Engineer: The target is UPF0301 protein azo3459 from Azoarcus sp.: MDTGSANLTHHFLIAMPNMADPHFARTLTYIAEHSDQGALGLIINRPLDMTLETLFERVELPLEADGFAGQPVYFGGPVQTDRGFVLHRPAGDWHSTLRVNDDIALTSSRDILQSIGSSGEPQEVLISLGYAGWTAGQLEDELAQNAWLTVPADLGIIFDLPPEERLVAAMQKLGVDFAKLSEVAGHA

The starting nanobody, numbered sequentially along its chain, is: QVQLQESGGGLVQAGGSLRLSCAASGYTFFGYEMGWYRQAPGKEREFVAAIYMLSSTYYADSVKGRFTISRDNAKNTVYLQMNSLKPEDTAVYYCAAEDYGFYKSRTYWGQGTQVTVSS

The two are predicted to dock like this:
Amino acid sequence: MDTGSANLTHHFLIAMPNMADPHFARTLTYIAEHSDQGALGLIINRPLDMTLETLFERVELPLEADGFAGQPVYFGGPVQTDRGFVLHRPAGDWHSTLRVNDDIALTSSRDILQSIGSSGEPQEVLISLGYAGWTAGQLEDELAQNAWLTVPADLGIIFDLPPEERLVAAMQKLGVDFAKLSEVAGHA
Amino acid sequence: QVQLQESGGGLVQAGGSLRLSCAASGYTFFGYEMGWYRQAPGKEREFVAAIYMLSSTYYADSVKGRFTISRDNAKNTVYLQMNSLKPEDTAVYYCAAEDYGFYKSRTYWGQGTQVTVSS
């Protein structure tokens, strides 16, 4: 249930320059779910050294479909870094799938990896370890403190851009320069 | 080391309501699908309802509109509110935590709580 502010499901959070938490400095985070119980998101611009090929070896699944082996696994956030999540298009249905909307979903069950490895579906994936979590009211408080800028998510930023370009692209969709958003020094 | 303890079962008249609780200990956070299953005498255990992530819920067709799954994160507890109960809902109800992560899946079960719906 929304708090009376905008529901941020399917939005990006852009960390403001003075973000104190080192996990989130200079990050672009996709919000998969936002409700009165809190929020759940994935950082989408922090690749790990691990590739999908290595991930599939560790989970004991073959990766026979073309085009995936060199893709990086991402650091999705500091919570439960031993668990993986697949942000994917098309939405589809796997065992543990959260459908964000008609176009995109978040799946955490092994069956999606079996599908990726064998048939190559879903074709567009961002695979991460860990996630970003907010307790009830926490994201709203951080927004009130100007910790984040928000912008509606853009699937091209998630799936078509390299990770190092995603943050700047999201800022450009806001139409503002990050330096021009710097705080006005106090009231006189 | 997930441990689940159900409570709230009992005898209730048809048309009545009952609320089941499942207290979880160990690590029962967003990565687990929490759910309720039931087993009537002589039948296989069947899915009733599940909650995934913060508030994503799923229901068996036979209980949609009558049952509501919810969670209280502060108490680490999952609930099943059962309204408009029918004799066909009589069963042992089990809380389950399903770890369908990228490794092989594991399911943790509670011990069950009896629900009996009389005419």

Analyst: Every structure and binding outcome here is a computed prediction, not a measurement.

Engineer: What does Y52->F/L54->S do? Binder Y52 lies along target S96 to L98, hydrogen-bonding to S96 and S108, while L54 touches target E33 and Q37 to A39.

Analyst: It ranks worse than the parent. No reliable pose emerges, so contacts cannot explain the loss.

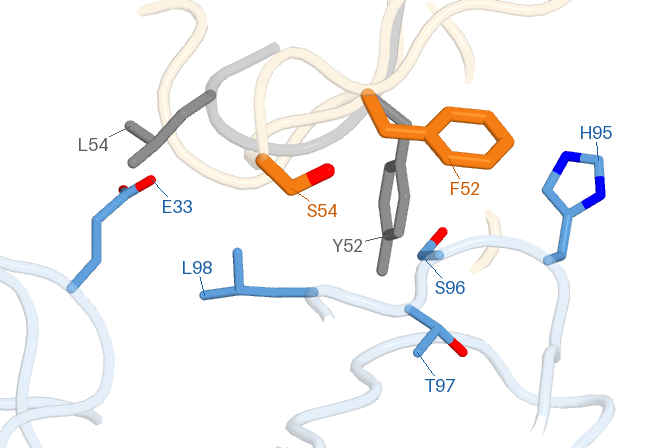
Y52->F/L54->S near target E33 and S96, old binder overlaid on the new pose, with old side chains gray, new ones orange and target residues blue. The close-ups each come from a single predicted structure, whose polar contacts are dashed; the discussion ignores those that don't recur across predictions.

Engineer: And Y100->G? The tyrosine rests on target H95 and S109 and shares a backbone hydrogen bond with R110.

Analyst: Predicted binding is about the same, so the parent stays. Glycine's backbone bonds to target R83 instead, and the ring seems dispensable.

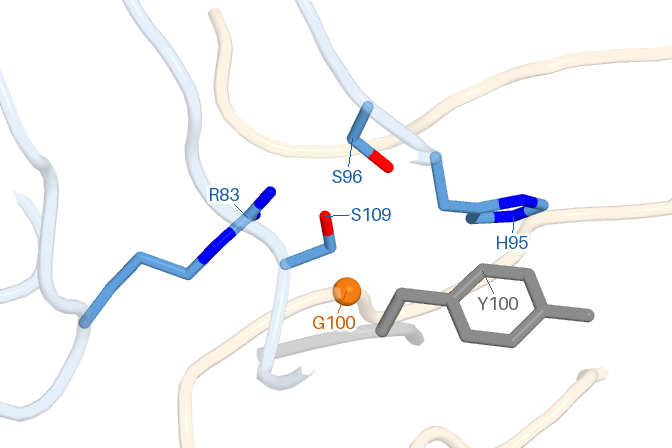
Y100->G beside target R83, H95 and S109.

Engineer: In F30->M/G31->D, the old phenylalanine touches target L40 and Y131, and the glycine backbone bonds to target R83. What happens?

Analyst: The mutant ranks level with the parent. Methionine keeps both partners and aspartate adds bonds to target Q80 and Y131, perhaps offset by binder D99 losing its salt bridge.

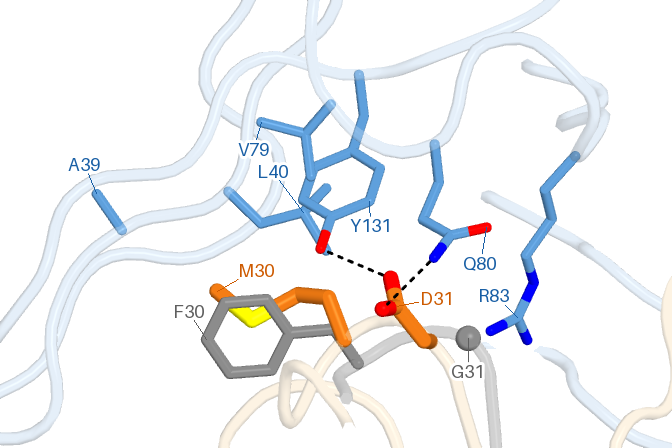
F30->M/G31->D with target L40, Q80, R83 and Y131.

Engineer: What about F30->Y, against that same target L40 and Y131?

Analyst: The ranking hardly moves. Tyrosine preserves the packing, and its new bond to the target A39 backbone apparently adds little.

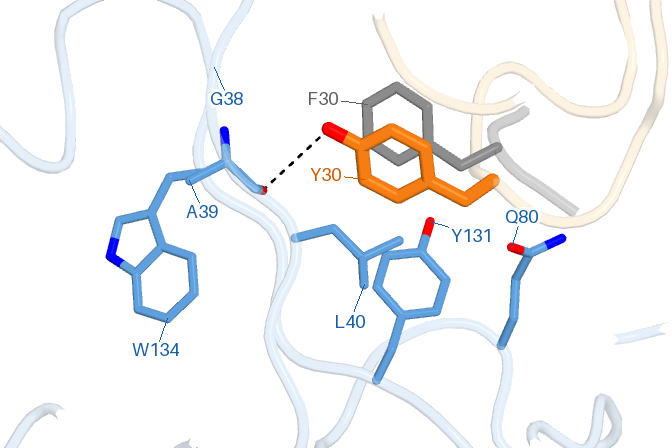
F30->Y near target A39, L40 and Y131.

Engineer: L54->P replaces the leucine lying against target Q37 to A39, whose backbone bonds to target E33.

Analyst: Predicted binding is weaker. Proline touches target E33 and L98, but the pose shifts and binder M53 loses hydrophobic contacts. Proline's inability to donate that backbone bond is a likely cause.

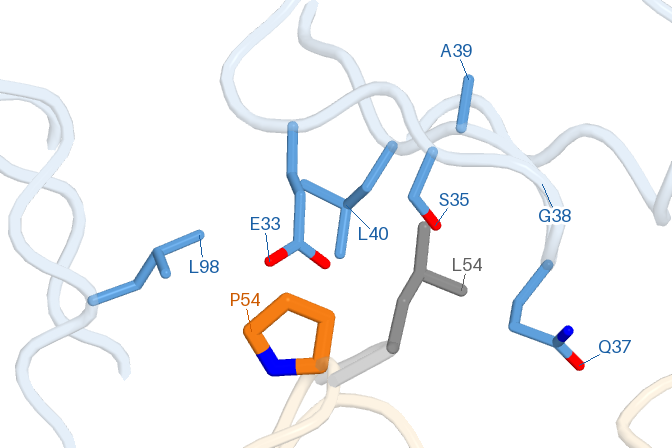
L54->P with target E33, Q37 and L98.

Engineer: How does Y52->R/S55->H fare? Binder Y52 covers target S96 to L98, and S55 bonds to target E33 through both backbone and side chain.

Analyst: It ranks worse. Arginine bonds to the target backbone at H95 and T97 but lacks the ring's packing. Histidine meets target Q37 and forfeits the side-chain bond to E33. Either loss could matter.

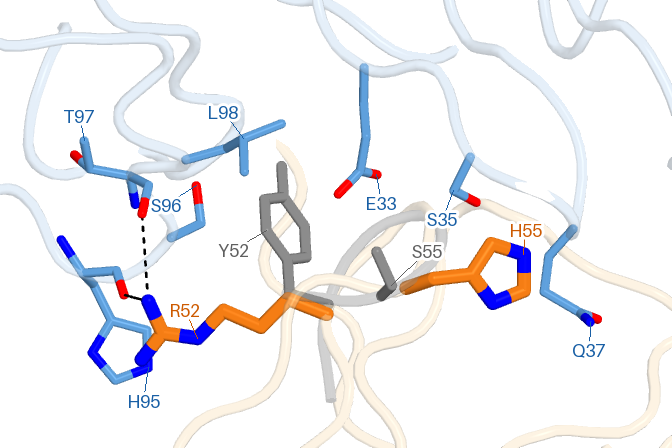
Y52->R/S55->H near target E33, Q37, H95 and T97.

Engineer: And Y100->Q, replacing the ring on target H95 and S109?

Analyst: Predicted binding is essentially unchanged. Glutamine only grazes target R83, H95 and S108, again suggesting that the ring contributes little.

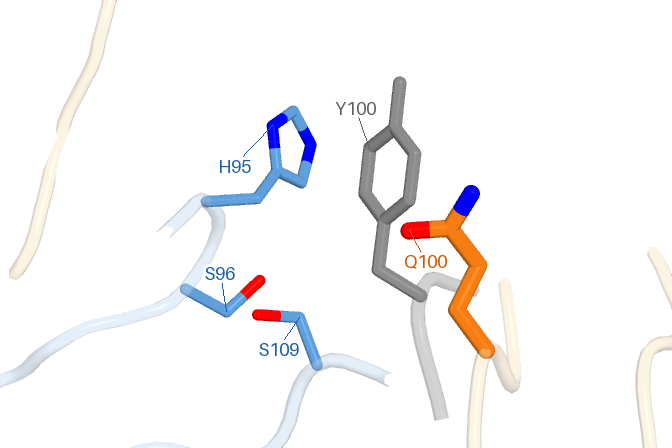
Y100->Q beside target H95, S96 and S109.

Engineer: S55->R/F102->D changes the serine bonded to target E33 and the phenylalanine nestled among target L55, G84, F85, V86, L113 and I127.

Analyst: This mutant ranks far worse and has no trustworthy pose. A charge plausibly suits that hydrophobic pocket poorly, though the arginine may share the blame.

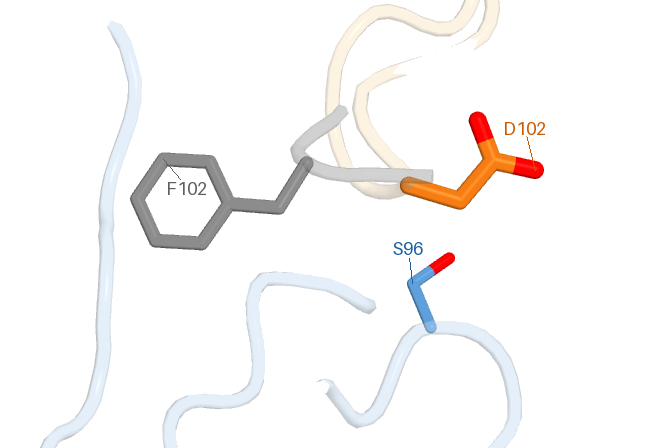
F102->D with target S96, old binder overlaid on the new pose.

Engineer: What of Y58->F/Y103->Q? Binder Y58 bonds to the target T97 backbone, and Y103 leans on target V59.

Analyst: Predicted binding weakens. Without the hydroxyl, F58 loses its bond, while glutamine still reaches target V59. The missing bond or the missing ring at 103 could be responsible.

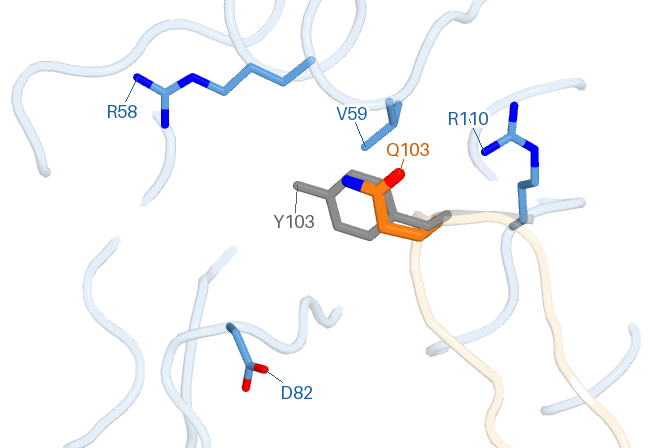
Y103->Q near target R58, V59 and R110.

Engineer: F30->Y/L54->A alters the ring on target L40 and Y131 and the leucine on target E33 and Q37 to A39.

Analyst: It ranks better and becomes the parent. Tyrosine holds the same packing, alanine keeps only the backbone bond to target E33, and binder Y32 and N73 gain contacts with target R83 and Q37, respectively. Since F30->Y alone is neutral, the smaller residue at 54 probably helps, by itself or together with the tyrosine.

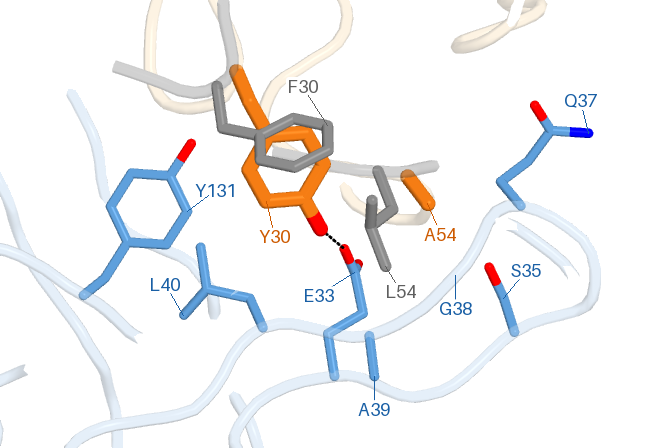
F30->Y/L54->A with target E33, Q37, L40 and Y131.

Engineer: On this parent, what does Y103->F do? The tyrosine touches target V59, and its backbone bonds to target R110.

Analyst: Predicted binding is stronger, and the replacement carries forward. Phenylalanine contacts target L55, V59 and L129, so shedding the hydroxyl likely lets the ring settle into this nonpolar patch.

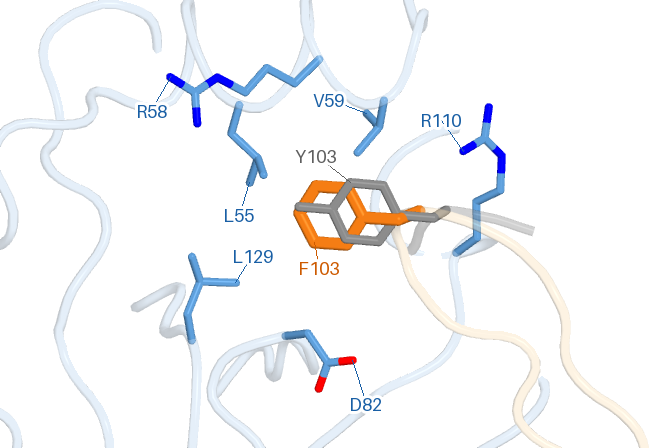
Y103->F among target L55, V59 and L129.

Engineer: And G101->S, where glycine just brushes target S108 and R110?

Analyst: That ranks slightly worse. Serine makes similarly faint contact, now also with target R83, which offers no clear explanation.

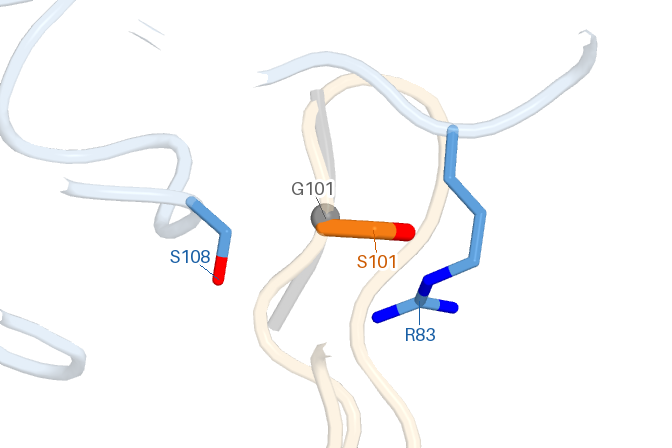
G101->S near target R83 and S108.

Engineer: Y32->Q/A54->K replaces a ring resting on target R83 and the alanine whose backbone bonds to target E33.

Analyst: Predicted binding is far weaker. Lysine forms a salt bridge with target E33 and touches L98, but glutamine scarcely reaches target R83, and binder G31 loses its bond there. The new charge pair seemingly cannot make up for the disturbed contacts.

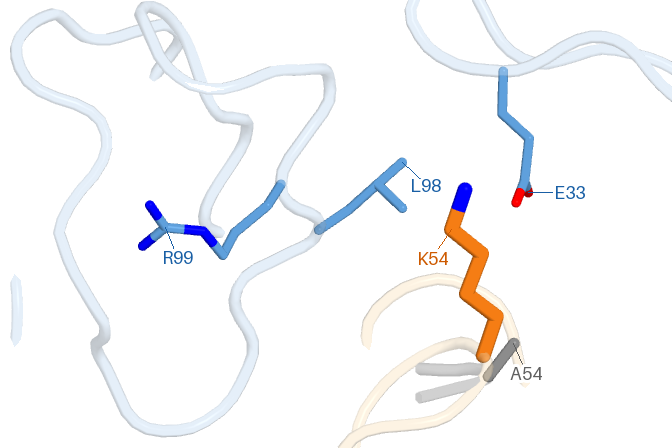
A54->K near target E33 and L98, old binder overlaid on the new pose.

Engineer: What about D99->W? The aspartate has a salt bridge with target R83.

Analyst: It ranks about even, and the parent stays. Tryptophan lies against target D82 and R83, perhaps trading charge pairing for comparable packing.

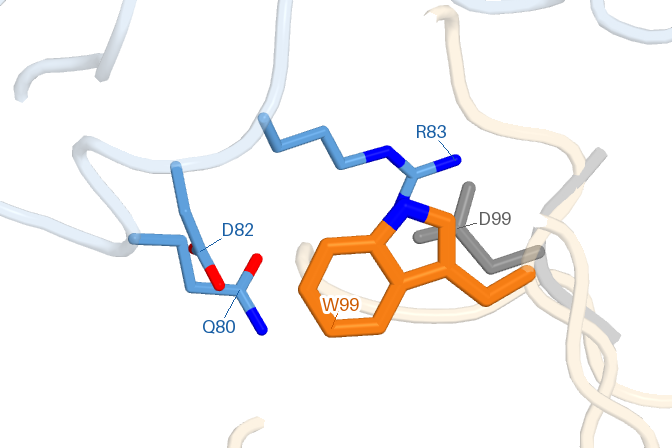
D99->W beside target Q80, D82 and R83.

Engineer: In Y100->Q/F103->I, the old tyrosine touches target H95, and the phenylalanine target L55, V59 and L129.

Analyst: The mutant ranks worse. Glutamine still engages target H95, but isoleucine makes only a backbone bond to target R110. With Y100->Q neutral on the earlier parent, lost packing at 103 is the likelier cause.

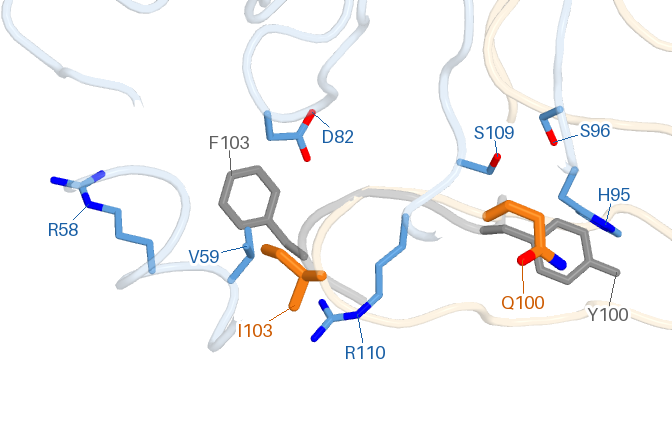
Y100->Q/F103->I with target V59, H95 and R110.

Engineer: How about M53->A? Methionine sits against target L40 and L98.

Analyst: Predicted binding becomes much weaker. Alanine reaches only target L40, and binder Y30 loses its contact there. The long side chain probably fills a hydrophobic space and steadies its neighbors.

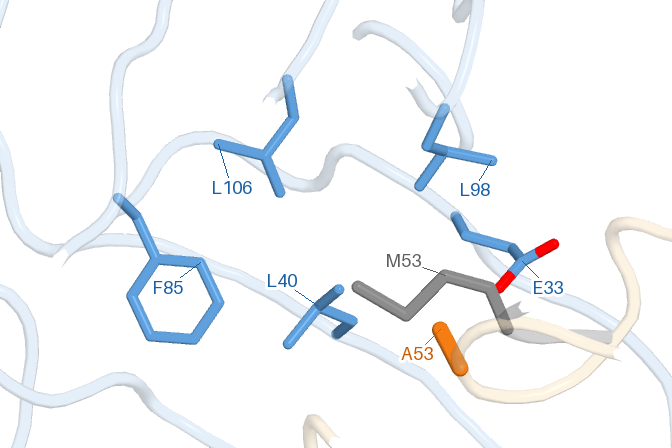
M53->A near target L40, F85 and L98.

Engineer: Y100->G/F102->D replaces the ring on target H95 and the ring in the pocket around target V86 and L113.

Analyst: It ranks far worse. Glycine bonds to the target backbone at S109 and R110, while aspartate leaves the pocket and merely skims target D82 and R83. Y100->G alone is neutral on the earlier parent, which points to F102.

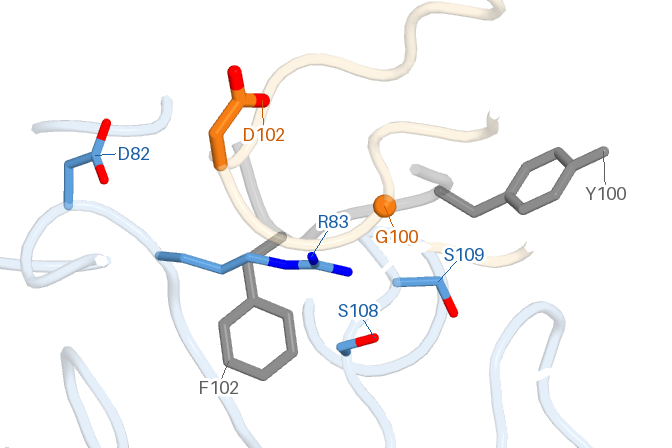
Y100->G/F102->D near target D82, R83 and S109, old binder overlaid on the new pose.

Engineer: And E33->R/Y100->K? The binder's own E33 hardly contacts target H95 and S96, while Y100 touches target H95 and bonds to the R110 backbone.

Analyst: Predicted binding is stronger, making this the parent. Arginine lies against target H95 and bonds to its backbone, lysine preserves the tyrosine's contacts, and binder E98 also engages that histidine. A fuller grip there may explain the gain, though neither replacement appears alone.

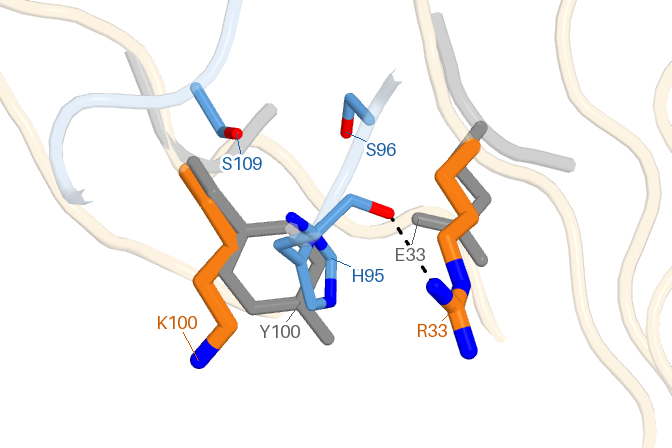
E33->R/Y100->K beside target H95, S96 and S109.

Engineer: G101->E/F102->H changes the glycine near target S108 and R110 and the phenylalanine among target L55, V86 and L113.

Analyst: This one ranks worse. Glutamate sits near the like charge of target D82, and histidine abandons the pocket for that same aspartate. Repulsion and lost burial may both contribute.

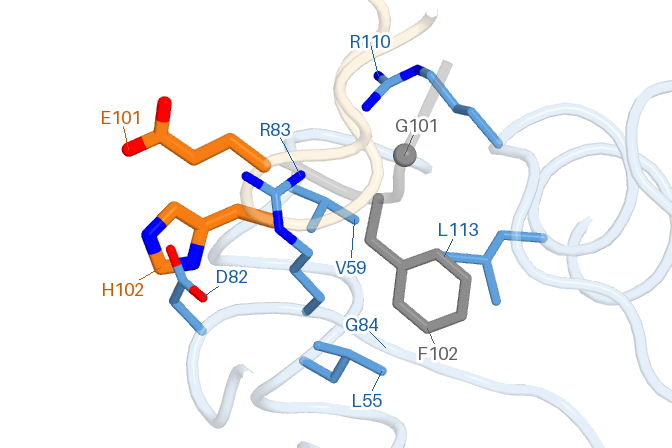
G101->E/F102->H with target L55, D82 and L113.

Engineer: Which design is best overall?

Analyst: The one carrying F30->Y/E33->R/L54->A/Y100->K/Y103->F, which ranks far better than the start and has a confidently modelled interface: QVQLQESGGGLVQAGGSLRLSCAASGYTFYGYRMGWYRQAPGKEREFVAAIYMASSTYYADSVKGRFTISRDNAKNTVYLQMNSLKPEDTAVYYCAAEDKGFFKSRTYWGQGTQVTVSS

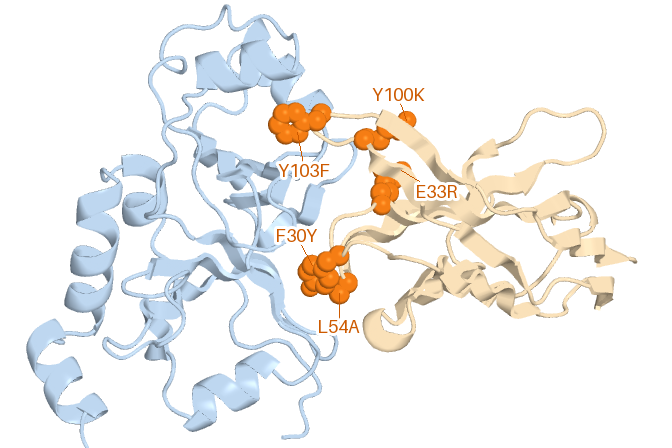
The final complex, with the target pale blue, the binder pale orange and side chains that differ from the start as orange spheres.

Engineer: So what does this target want from a binder?

Analyst: The predictions favor hydrophobic anchors: F102 in the pocket around target V86, L113 and I127, F103 against target L55, V59 and L129, and a long nonpolar side chain like M53 on target L40 and L98.

Around those, they favor keeping binder Y52 and Y58 along target S96 to L98, with alanine at 54 and serine at 55 bonding to target E33. Binder R33, paired with K100, suits target H95. Binder positions 30, 99 and 100 tolerate varied side chains.

They argue against shortening binder M53, putting proline at 54 or enlarging G101. Polar residues at 102, lysine at 54 and loss of the ring at 103 also look unfavorable, although that evidence comes from paired replacements.